Notes on a nanobody against a BolA/IbaG family protein

The target is a BolA/IbaG family iron-sulfur metabolism protein from Gammaproteobacteria.

Target sequence: MKTQEIKSVIETSLSTDFVAVESADEVHFYVTVVSTVFEGVPMIKQHKMIKSLFSEAIENESIHAMSLKTYTPEKWRDLSS

Starting nanobody, numbered sequentially along the chain: EVQLVESGGGQVETGGSLRLSCQASGSTFNILLMAWFRQRPGKEREFVATIFWDDGDITYGSSVKGRFTISRDNAKSTVYLQMNSLKPEDTAVYYCYAFAHGSESWGQGTQVTVSS

Predicted structure:
């Protein structure tokens, strides 16, 4: 898959404040998602939410691996300080 | 796809109680979580409570913890928000939220007004 395709799926399927997707080989992806909807959600379940958007692509190996970093807007702002 | 309908909003005096309901319909077998968010006048939308469908785990926003209780009825795909000890700052539009495998859904919102 392309990085822009992954970014677009996340942005259209989930309320987000920020999405970044990077990949050198278009099969291993490094994904950052910032969303208000992650408030009150443990990290493992935040990652489950994102992975659920790509079940077919993971199953057919269009995505080999997805390294996720997920934040609330508050936690994201704290990292910049 | 999941459709959400909120009910139970209204006007109540400070110290009073209200119970909100949110009924989910459509493809409800894939629900991962349901939640309540609210938007106070002039403020951004904020988290109120979440309940996870798989394990029943519950989380609350700090401003409502101890006063609000989220619960569910699995047979009806319905969540409730019991709001006790209401304060004027709880005045907001309350939105039901669901995340099902593959997408999110928002309700239309229900107004809660707490008078002094």
């Amino acid at each position: 898959m392309k990085t822009q395709e992954i970014k677009s799926v996340i942005e259209t399927s989930l309320s987000t404040d920020f999405v970044a997707v990077e990949s050198a080989d278009e099969v291993h992806f490094y994904v950052t998602v910032v969303s208000t909807v992650f408030e009150g959600v443990p990290m493992i379940k935040q990652h489950k939410m994102i992975k659920s958007l790509f079940s077919e692509a993971i199953e057919n190996e269009s995505i080999h691996a997805m390294s996720l970093k997920t934040y609330t807007p508050e936690k994201w702002r704290d990292l910049s300080s | 796809e999941v459709q959400l309908v909120e009910s139970g909003g209204g006007q109540v005096e400070t110290g009073g109680s209200l119970r909100l309901s949110c009924q989910a319909s459509g493809s409800t077998f894939n629900i991962l979580l349901m939640a309540w968010f609210r938007q106070r006048p002039g403020k951004e939308r904020e988290f109120v409570a979440t309940i996870f469908w798989d394990d029943g785990d519950i989380t609350y926003g700090s401003s409502v913890k101890g006063r609000f209780t989220i619960s569910r009825d699995n047979a009806k795909s319905t969540v409730y928000l019991q709001m006790n000890s209401l304060k004027p700052e709880d005045t907001a539009v309350y939105y039901c939220y669901a995340f099902a495998h593959g997408s999110e859904s928002w309700g239309q919102g229900t107004q809660v007004t707490v008078s002094s």

Every structure and binding effect described here is computed from structure-based prediction; none has been measured.

The first trial takes the starting nanobody as the working design and makes Phe52Asp/Glu104Gln. Phe52, in CDR2, packs against the target's Val41, Pro42 and Lys45. Glu104, in CDR3, pairs backbone to backbone with the target's Ser13, lies against Leu14 and Ser15, and hydrogen-bonds through its side chain to Ser15 and its backbone. The pair is strongly disfavored by the calculation, and the working design stays as it was. Asp52 forms a salt bridge with Lys45, but the binder's Asp55 loses its own bridge to that lysine, and the contacts with Val41 and Pro42 are gone. Gln104 keeps its side-chain hydrogen bonds but not the backbone pairing. A likely reason is that a small charged group cannot replace an aromatic ring beside Val41 and Pro42, though the two mutations are not separated here.

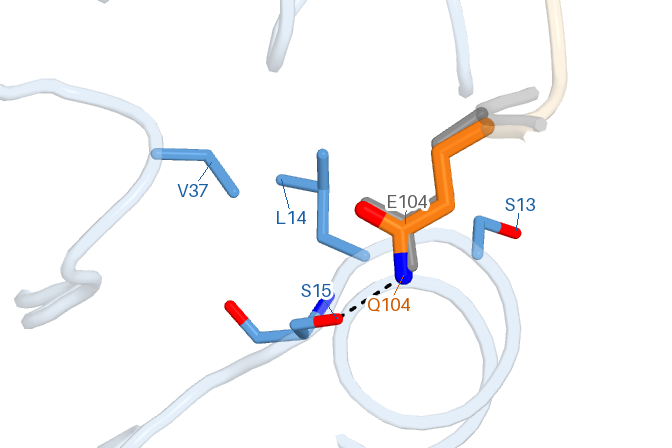
Close-up of Glu104Gln, with the old side chain in gray, the new one in orange and the target's Ser13, Leu14, Ser15 and Val37 in blue. Throughout, dashed lines are the polar contacts of just the one model drawn; only those that persist from model to model count as bonds in the text.

The second trial is His101Phe/Glu104Asn, both in CDR3. His101 packs on the target's Ser52, and Glu104 has the contacts with Ser13, Leu14 and Ser15 already described. Predicted binding is greatly reduced, so neither mutation is kept. Phe101 still rests on Ser52. Asn104 holds the backbone pairing with Ser13 and the hydrogen bonds to Ser15, but no longer packs on Ser15. Elsewhere, the binder's Gly102 loses a backbone hydrogen bond to Ser52, and Asp57 takes up a salt bridge with Lys45 while Asp54 drops one. Asn104, like Gln104 before it, lacks the negative charge of glutamate, which may matter here; the surviving contacts alone do not explain so large a drop.

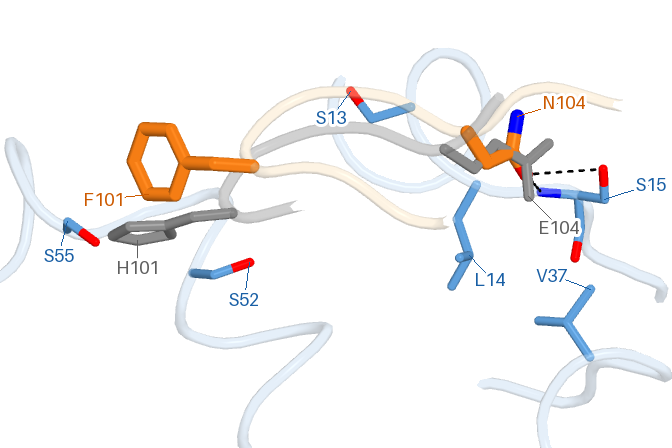
Close-up of Glu104Asn and His101Phe with the target's Ser13, Leu14, Ser15, Val37, Ser52 and Ser55.

Asp57Ala/Glu104Asp comes next. Asp57, in CDR2, has no lasting contact with the target, while Glu104 is the same CDR3 anchor on Ser13, Leu14 and Ser15. This time predicted binding is improved, and both mutations enter the working design. Asp104 keeps the backbone pairing with Ser13, the packing on Leu14 and both side-chain hydrogen bonds to Ser15 and its backbone. The binder's Phe99 gains contact with Leu53, while Gly102 loses its backbone hydrogen bond to Ser52. Aspartate is shorter than glutamate but keeps the negative charge, which plausibly lets it serve the same partners. Ala57 makes no contact of its own, and how much it contributes cannot be told.

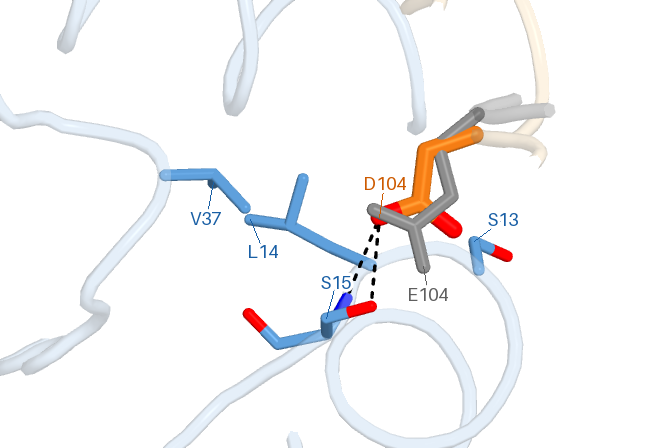
Close-up of Glu104Asp with the target's Ser13, Leu14, Ser15 and Val37.

The fourth trial makes Leu32Ala/Thr59Gly. In the working design Leu32, in CDR1, only brushes the target's Lys48 and Ser52. Thr59, in CDR2, packs on Gly40 and hydrogen-bonds through its side chain to that residue's backbone. The calculation strongly disfavors the change, and the working design is untouched. Neither Ala32 nor Gly59 keeps a lasting contact. The binder's Thr50 moves onto Gly40, but Asp54 loses its salt bridge with Lys48. Glycine has no side chain with which to hold Gly40, which probably accounts for part of the loss; the share due to Ala32 is unknown.

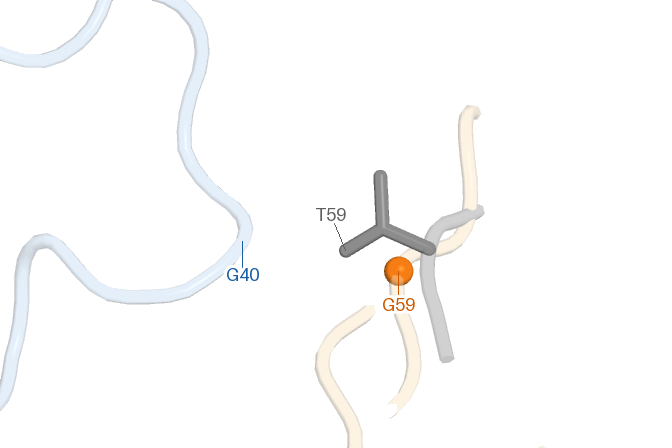
Close-up of Thr59Gly with the target's Gly40.

Next is Phe52Gln/Thr59Ser, two CDR2 mutations. Phe52 still covers Val41, Pro42 and Lys45, and Thr59 still packs on and hydrogen-bonds to Gly40. Predicted binding falls sharply, and the pair is set aside. Gln52 packs on Lys45 and hydrogen-bonds to it, but leaves Val41 and Pro42. Ser59 packs on Gly40 without the hydrogen bond. The binder's Leu33 reaches Val41, while Asp54 again loses Lys48. As with Asp52, a polar side chain seems a poor exchange for the phenylalanine ring beside nonpolar neighbors, even when it finds a partner in Lys45.

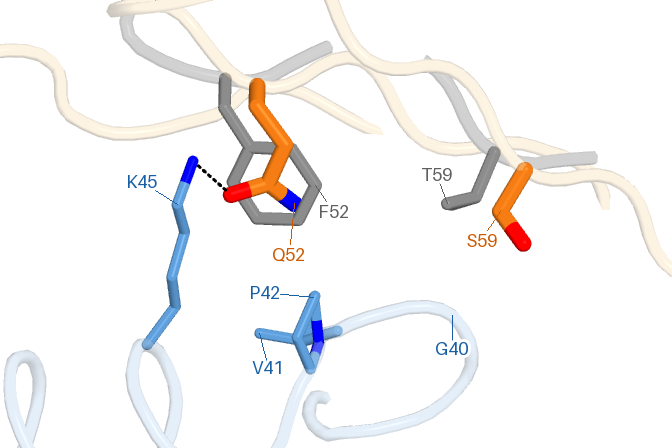
Close-up of Phe52Gln and Thr59Ser with the target's Gly40, Val41, Pro42 and Lys45.

Leu32Tyr/Phe52Tyr follows, placing a tyrosine in CDR1 and another in CDR2. Leu32 has only its light touch on Lys48 and Ser52, whereas Phe52 packs on Val41, Pro42 and Lys45. The pair is disfavored by the calculation, though less severely than the mutations at position 52 tried so far, and it is not carried forward. Tyr32 packs on Lys45, Lys48 and Met49. Tyr52 stays on Val41 and Lys45 and hydrogen-bonds to the backbone of Gly40, but gives up Pro42. Tyrosine keeps the aromatic ring and adds a polar hydroxyl, which may fit less well next to Pro42. Position 32 gains contacts, yet its separate effect stays hidden.

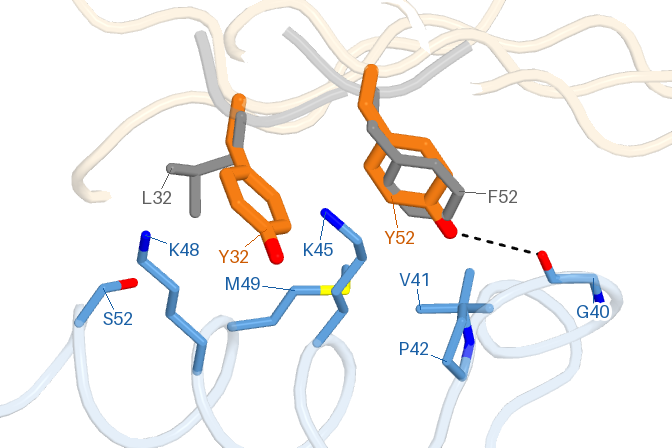
Close-up of Phe52Tyr and Leu32Tyr with the target's Gly40, Val41, Pro42, Lys45, Lys48, Met49 and Ser52.

The seventh trial repeats Phe52Tyr, now with Asp54Asn. Phe52 has its usual contacts, and Asp54, also in CDR2, forms salt bridges with the target's Lys45 and Lys48. Predicted binding is much reduced, and the working design does not change. The model cannot place this variant reliably, so no new contacts can be read from it. Asparagine has no charge to offer the two lysines, which is a plausible source of the loss, although Tyr52 may share in it.

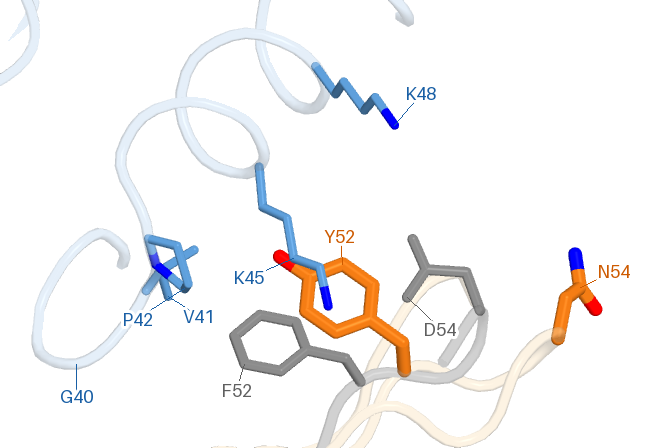
Close-up of Phe52Tyr and Asp54Asn with the target's Gly40, Val41, Pro42, Lys45 and Lys48.

Trp53Phe/His101Phe is tried next. Trp53, in CDR2, has no lasting contact with the target. His101, in CDR3, packs on Ser52 and hydrogen-bonds to its backbone. The calculation favors the pair, and the working design now carries both. Phe53 remains without a steady contact. Phe101 gives up the hydrogen bond but packs on both Lys48 and Ser52. The larger aromatic surface, able to lie against the lysine's long side chain, is a reasonable explanation, with the reservation that Phe53 changes alongside it. The same His101Phe accompanied a large predicted loss when paired with Glu104Asn, so the phenylalanine need not have been the cause there.

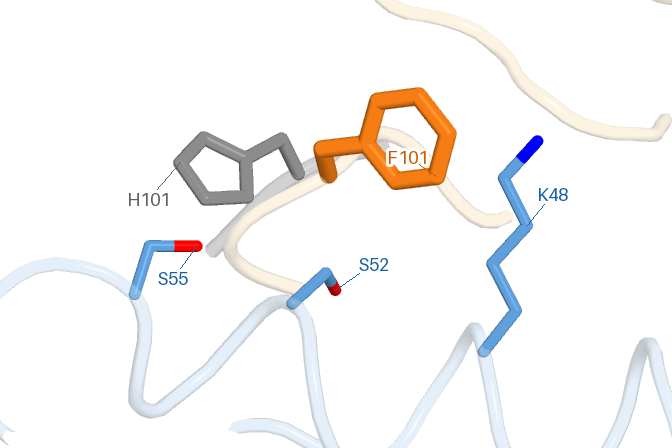
Close-up of His101Phe with the target's Lys48, Ser52 and Ser55.

The ninth trial changes two CDR3 residues, Tyr97Thr/Phe101Leu. Tyr97 packs on the target's Val37, and Phe101 on Lys48 and Ser52. Predicted binding drops by a large margin, and the working design is kept. No reliable placement emerges for the variant, so its contacts are unknown. Both mutations remove an aromatic ring from a contact position, and threonine is also much smaller than tyrosine; that loss of surface is the likeliest reason, without showing which position matters more.

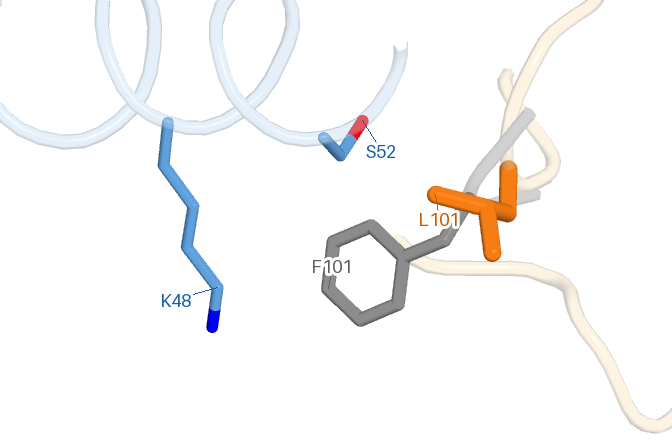
Close-up of Phe101Leu with the target's Lys48 and Ser52.

Phe99Gln/Phe101Asn again alters CDR3. Phe99 packs on the target's Leu14, Met49 and Leu53, next to Phe101 on Lys48 and Ser52. The result is strongly disfavored, and neither mutation is adopted. Gln99 stays on Leu14 and Met49 and adds side-chain hydrogen bonds to Ser52 and to the backbone of Met49, but Leu53 is lost. Asn101 has no steady contact. The binder's Leu32 reaches Met49 and Gly102 makes a backbone hydrogen bond to Ser13, while Phe52 leaves Pro42. The added hydrogen bonds evidently do not compensate in the prediction, perhaps because two nonpolar rings have been exchanged for polar groups.

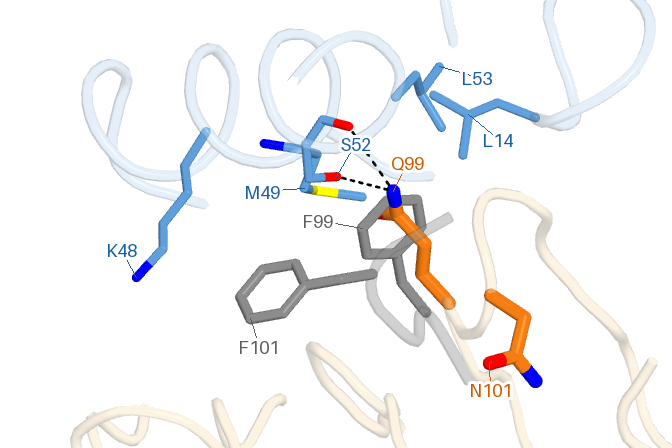
Close-up of Phe99Gln and Phe101Asn with the target's Leu14, Lys48, Met49, Ser52 and Leu53.

In the next trial the mutations are Phe99Val/Asp104Lys. Phe99 has the same three nonpolar partners, and Asp104 pairs with Ser13, packs on Leu14 and hydrogen-bonds to Ser15. Predicted binding is greatly reduced, leaving the working design in place. The variant has no dependable pose. Valine is smaller than phenylalanine and has no ring, and lysine reverses the charge at position 104. Either could contribute, and the trial does not tell them apart.

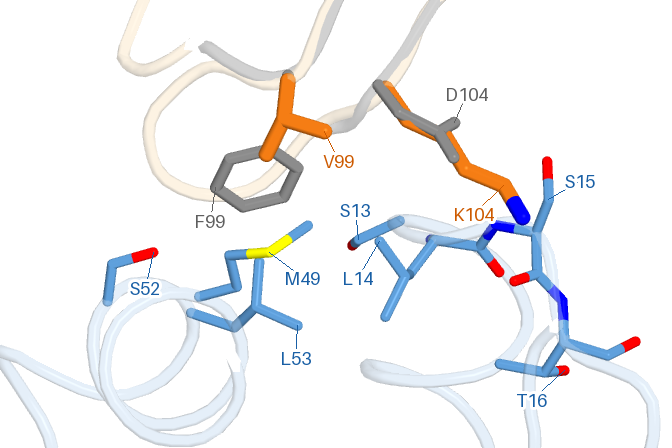
Close-up of Asp104Lys and Phe99Val, the variant laid onto the earlier design's pose, with the target's Ser13, Leu14, Ser15, Thr16, Met49, Ser52 and Leu53.

The twelfth trial, Thr50Val/Asp55Ser, returns to CDR2. Thr50 grazes the target's Glu39, and Asp55 forms a salt bridge with Lys45. The calculation disfavors this pair heavily, and it goes no further. Again the complex cannot be modelled with confidence. Serine cannot form the salt bridge that aspartate makes with Lys45, which is the more obvious loss of the two, but the effect of Val50 is not isolated.

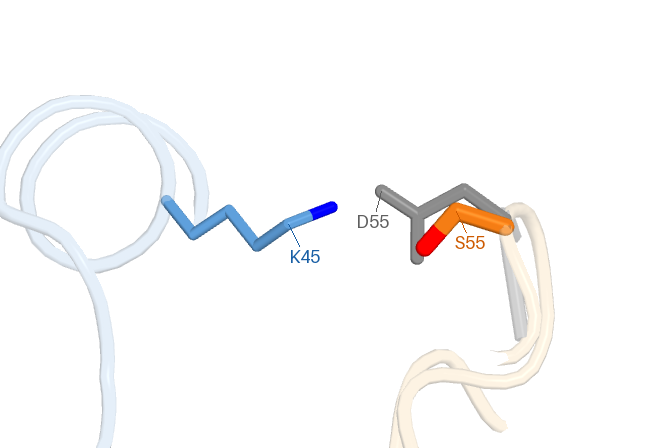
Close-up of Asp55Ser, the variant laid onto the earlier design's pose, with the target's Lys45.

Leu33Asn/Phe99Gly comes next. Leu33, in CDR1, packs on the target's Met49, and Phe99 covers Leu14, Met49 and Leu53. A large fall in predicted binding follows, and the working design stands. No trustworthy pose is available to show what replaces the lost packing. Asparagine brings polarity to Met49, and glycine leaves no side chain at position 99, so less nonpolar contact is the probable explanation.

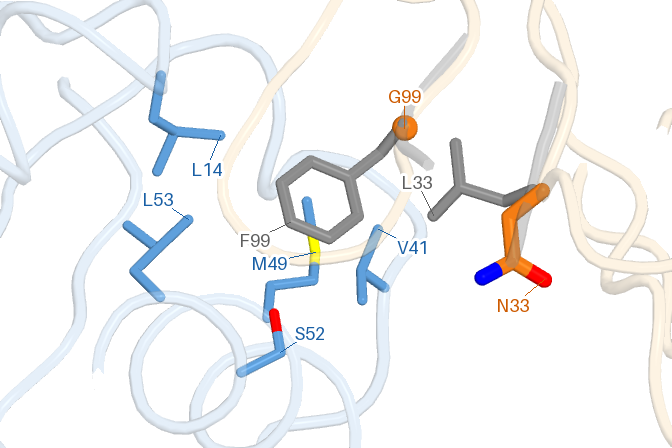
Close-up of Phe99Gly and Leu33Asn, the variant laid onto the earlier design's pose, with the target's Leu14, Val41, Met49, Ser52 and Leu53.

Another mutation at the same CDR1 position appears in Leu33Pro/Ser103Leu. Leu33 packs on Met49, while Ser103, in CDR3, makes only slight contact with Ser13 and Leu53. Predicted binding is again far lower, and both original residues remain. The variant's position on the target is uncertain. Proline is more rigid than leucine and offers a smaller nonpolar side chain to Met49, which may be the trouble, but Leu103 could equally be involved.

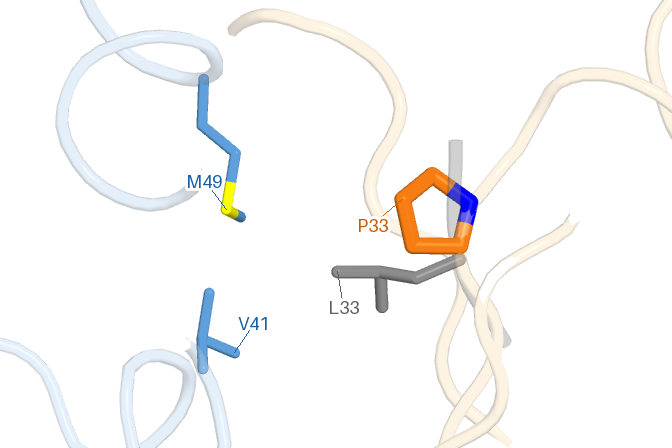
Close-up of Leu33Pro, the variant laid onto the earlier design's pose, with the target's Val41 and Met49.

Phe29Ser/Leu32Tyr brings tyrosine back to position 32. Phe29, in CDR1, has no lasting contact with the target, and Leu32 touches Lys48 and Met49 only lightly. Predicted binding is improved, and the working design takes up both mutations. Tyr32 packs on Lys45, Lys48 and Met49, as it did beside Tyr52, while Ser29 stays free of steady contact. Asp54 loses its salt bridge with Lys48 but keeps Lys45. Tyrosine's larger aromatic side chain probably suits this mix of lysine and methionine, although the part played by Ser29 is unresolved.

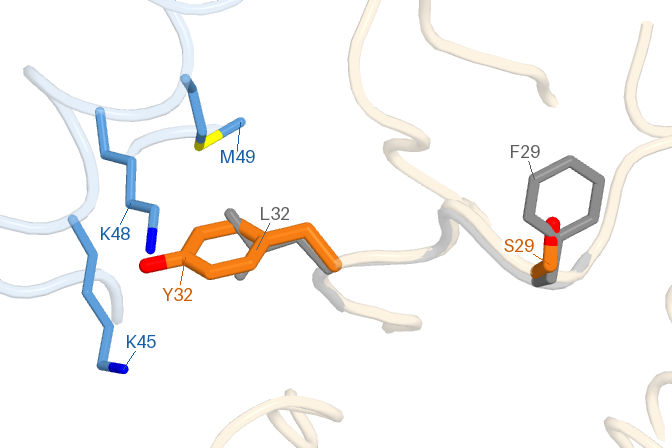
Close-up of Leu32Tyr and Phe29Ser with the target's Lys45, Lys48 and Met49.

The sixteenth trial is Phe99Leu/Gly102Pro, in CDR3. Phe99 packs on Leu14, Met49 and Leu53, and Gly102 lightly touches Ser13, Ser52 and Leu53. The calculation strongly disfavors the pair, so the working design is retained. Leu99 keeps Leu14 and Met49 but loses Leu53, while Pro102 makes a backbone hydrogen bond to Ser13. New salt bridges join the binder's Glu44 to Arg77 and Asp54 to Lys48. Against these, Tyr32 leaves Lys45, Phe52 leaves Pro42, and Phe101 shifts from Lys48 to Leu53. Leucine is nonpolar but lacks the aromatic ring, a possible reason for the drop; the rigid proline may also contribute.

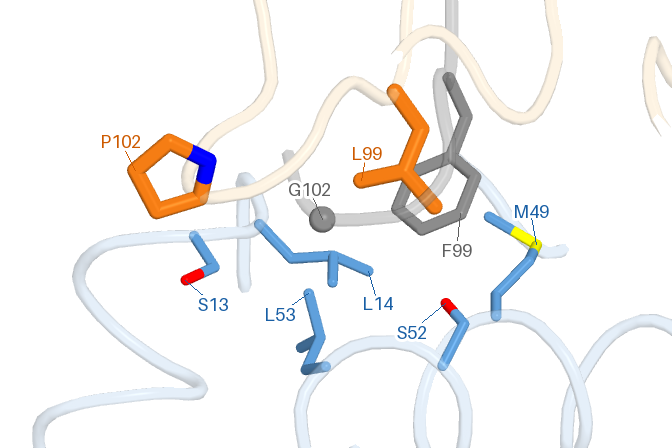
Close-up of Phe99Leu and Gly102Pro with the target's Ser13, Leu14, Met49, Ser52 and Leu53.

The best design overall is therefore the one reached with Phe29Ser/Leu32Tyr. It differs from the start by Phe29Ser, Leu32Tyr, Trp53Phe, Asp57Ala, His101Phe and Glu104Asp, and its predicted binding is far better than the starting nanobody's.

Final nanobody sequence: EVQLVESGGGQVETGGSLRLSCQASGSTSNIYLMAWFRQRPGKEREFVATIFFDDGAITYGSSVKGRFTISRDNAKSTVYLQMNSLKPEDTAVYYCYAFAFGSDSWGQGTQVTVSS

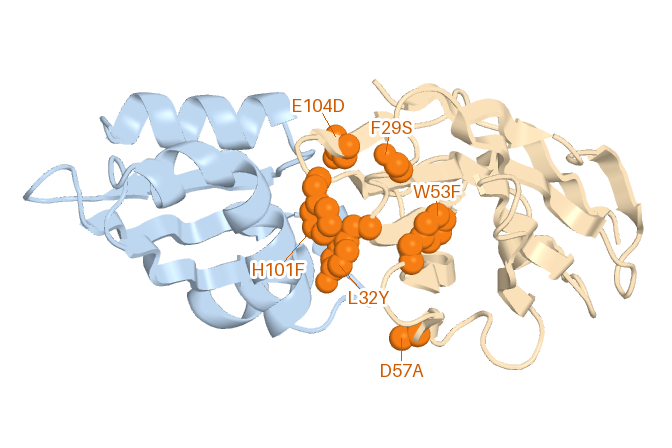
The whole final complex, with the target in pale blue, the binder in pale orange and the side chains that differ from the start shown as orange spheres.

Taken together, the predictions favor a binder that meets this target with aromatic and nonpolar side chains, framed by acids. Phenylalanine is preferred at 52, against Val41, Pro42 and Lys45, and at 99, against Leu14, Met49 and Leu53; every replacement tried at either position is disfavored. Leucine at 33 suits Met49. Aromatic residues also look best at 32 and 101, beside the lysines, and at 97, on Val37. Asp54 and Asp55 should stay acidic to face Lys45 and, at times, Lys48. Position 104 wants an acid, with aspartate predicted to do better than glutamate, to hold Ser13 and Ser15. Thr59 is worth keeping for Gly40. The changes to avoid are polar or shrunken side chains at the nonpolar contacts, and loss or reversal of charge at the acids. Because all the mutations were tested in pairs, the lessons for 33, 54, 55, 59 and 97 are less certain than those for 52, 99 and 104, where several different replacements point the same way.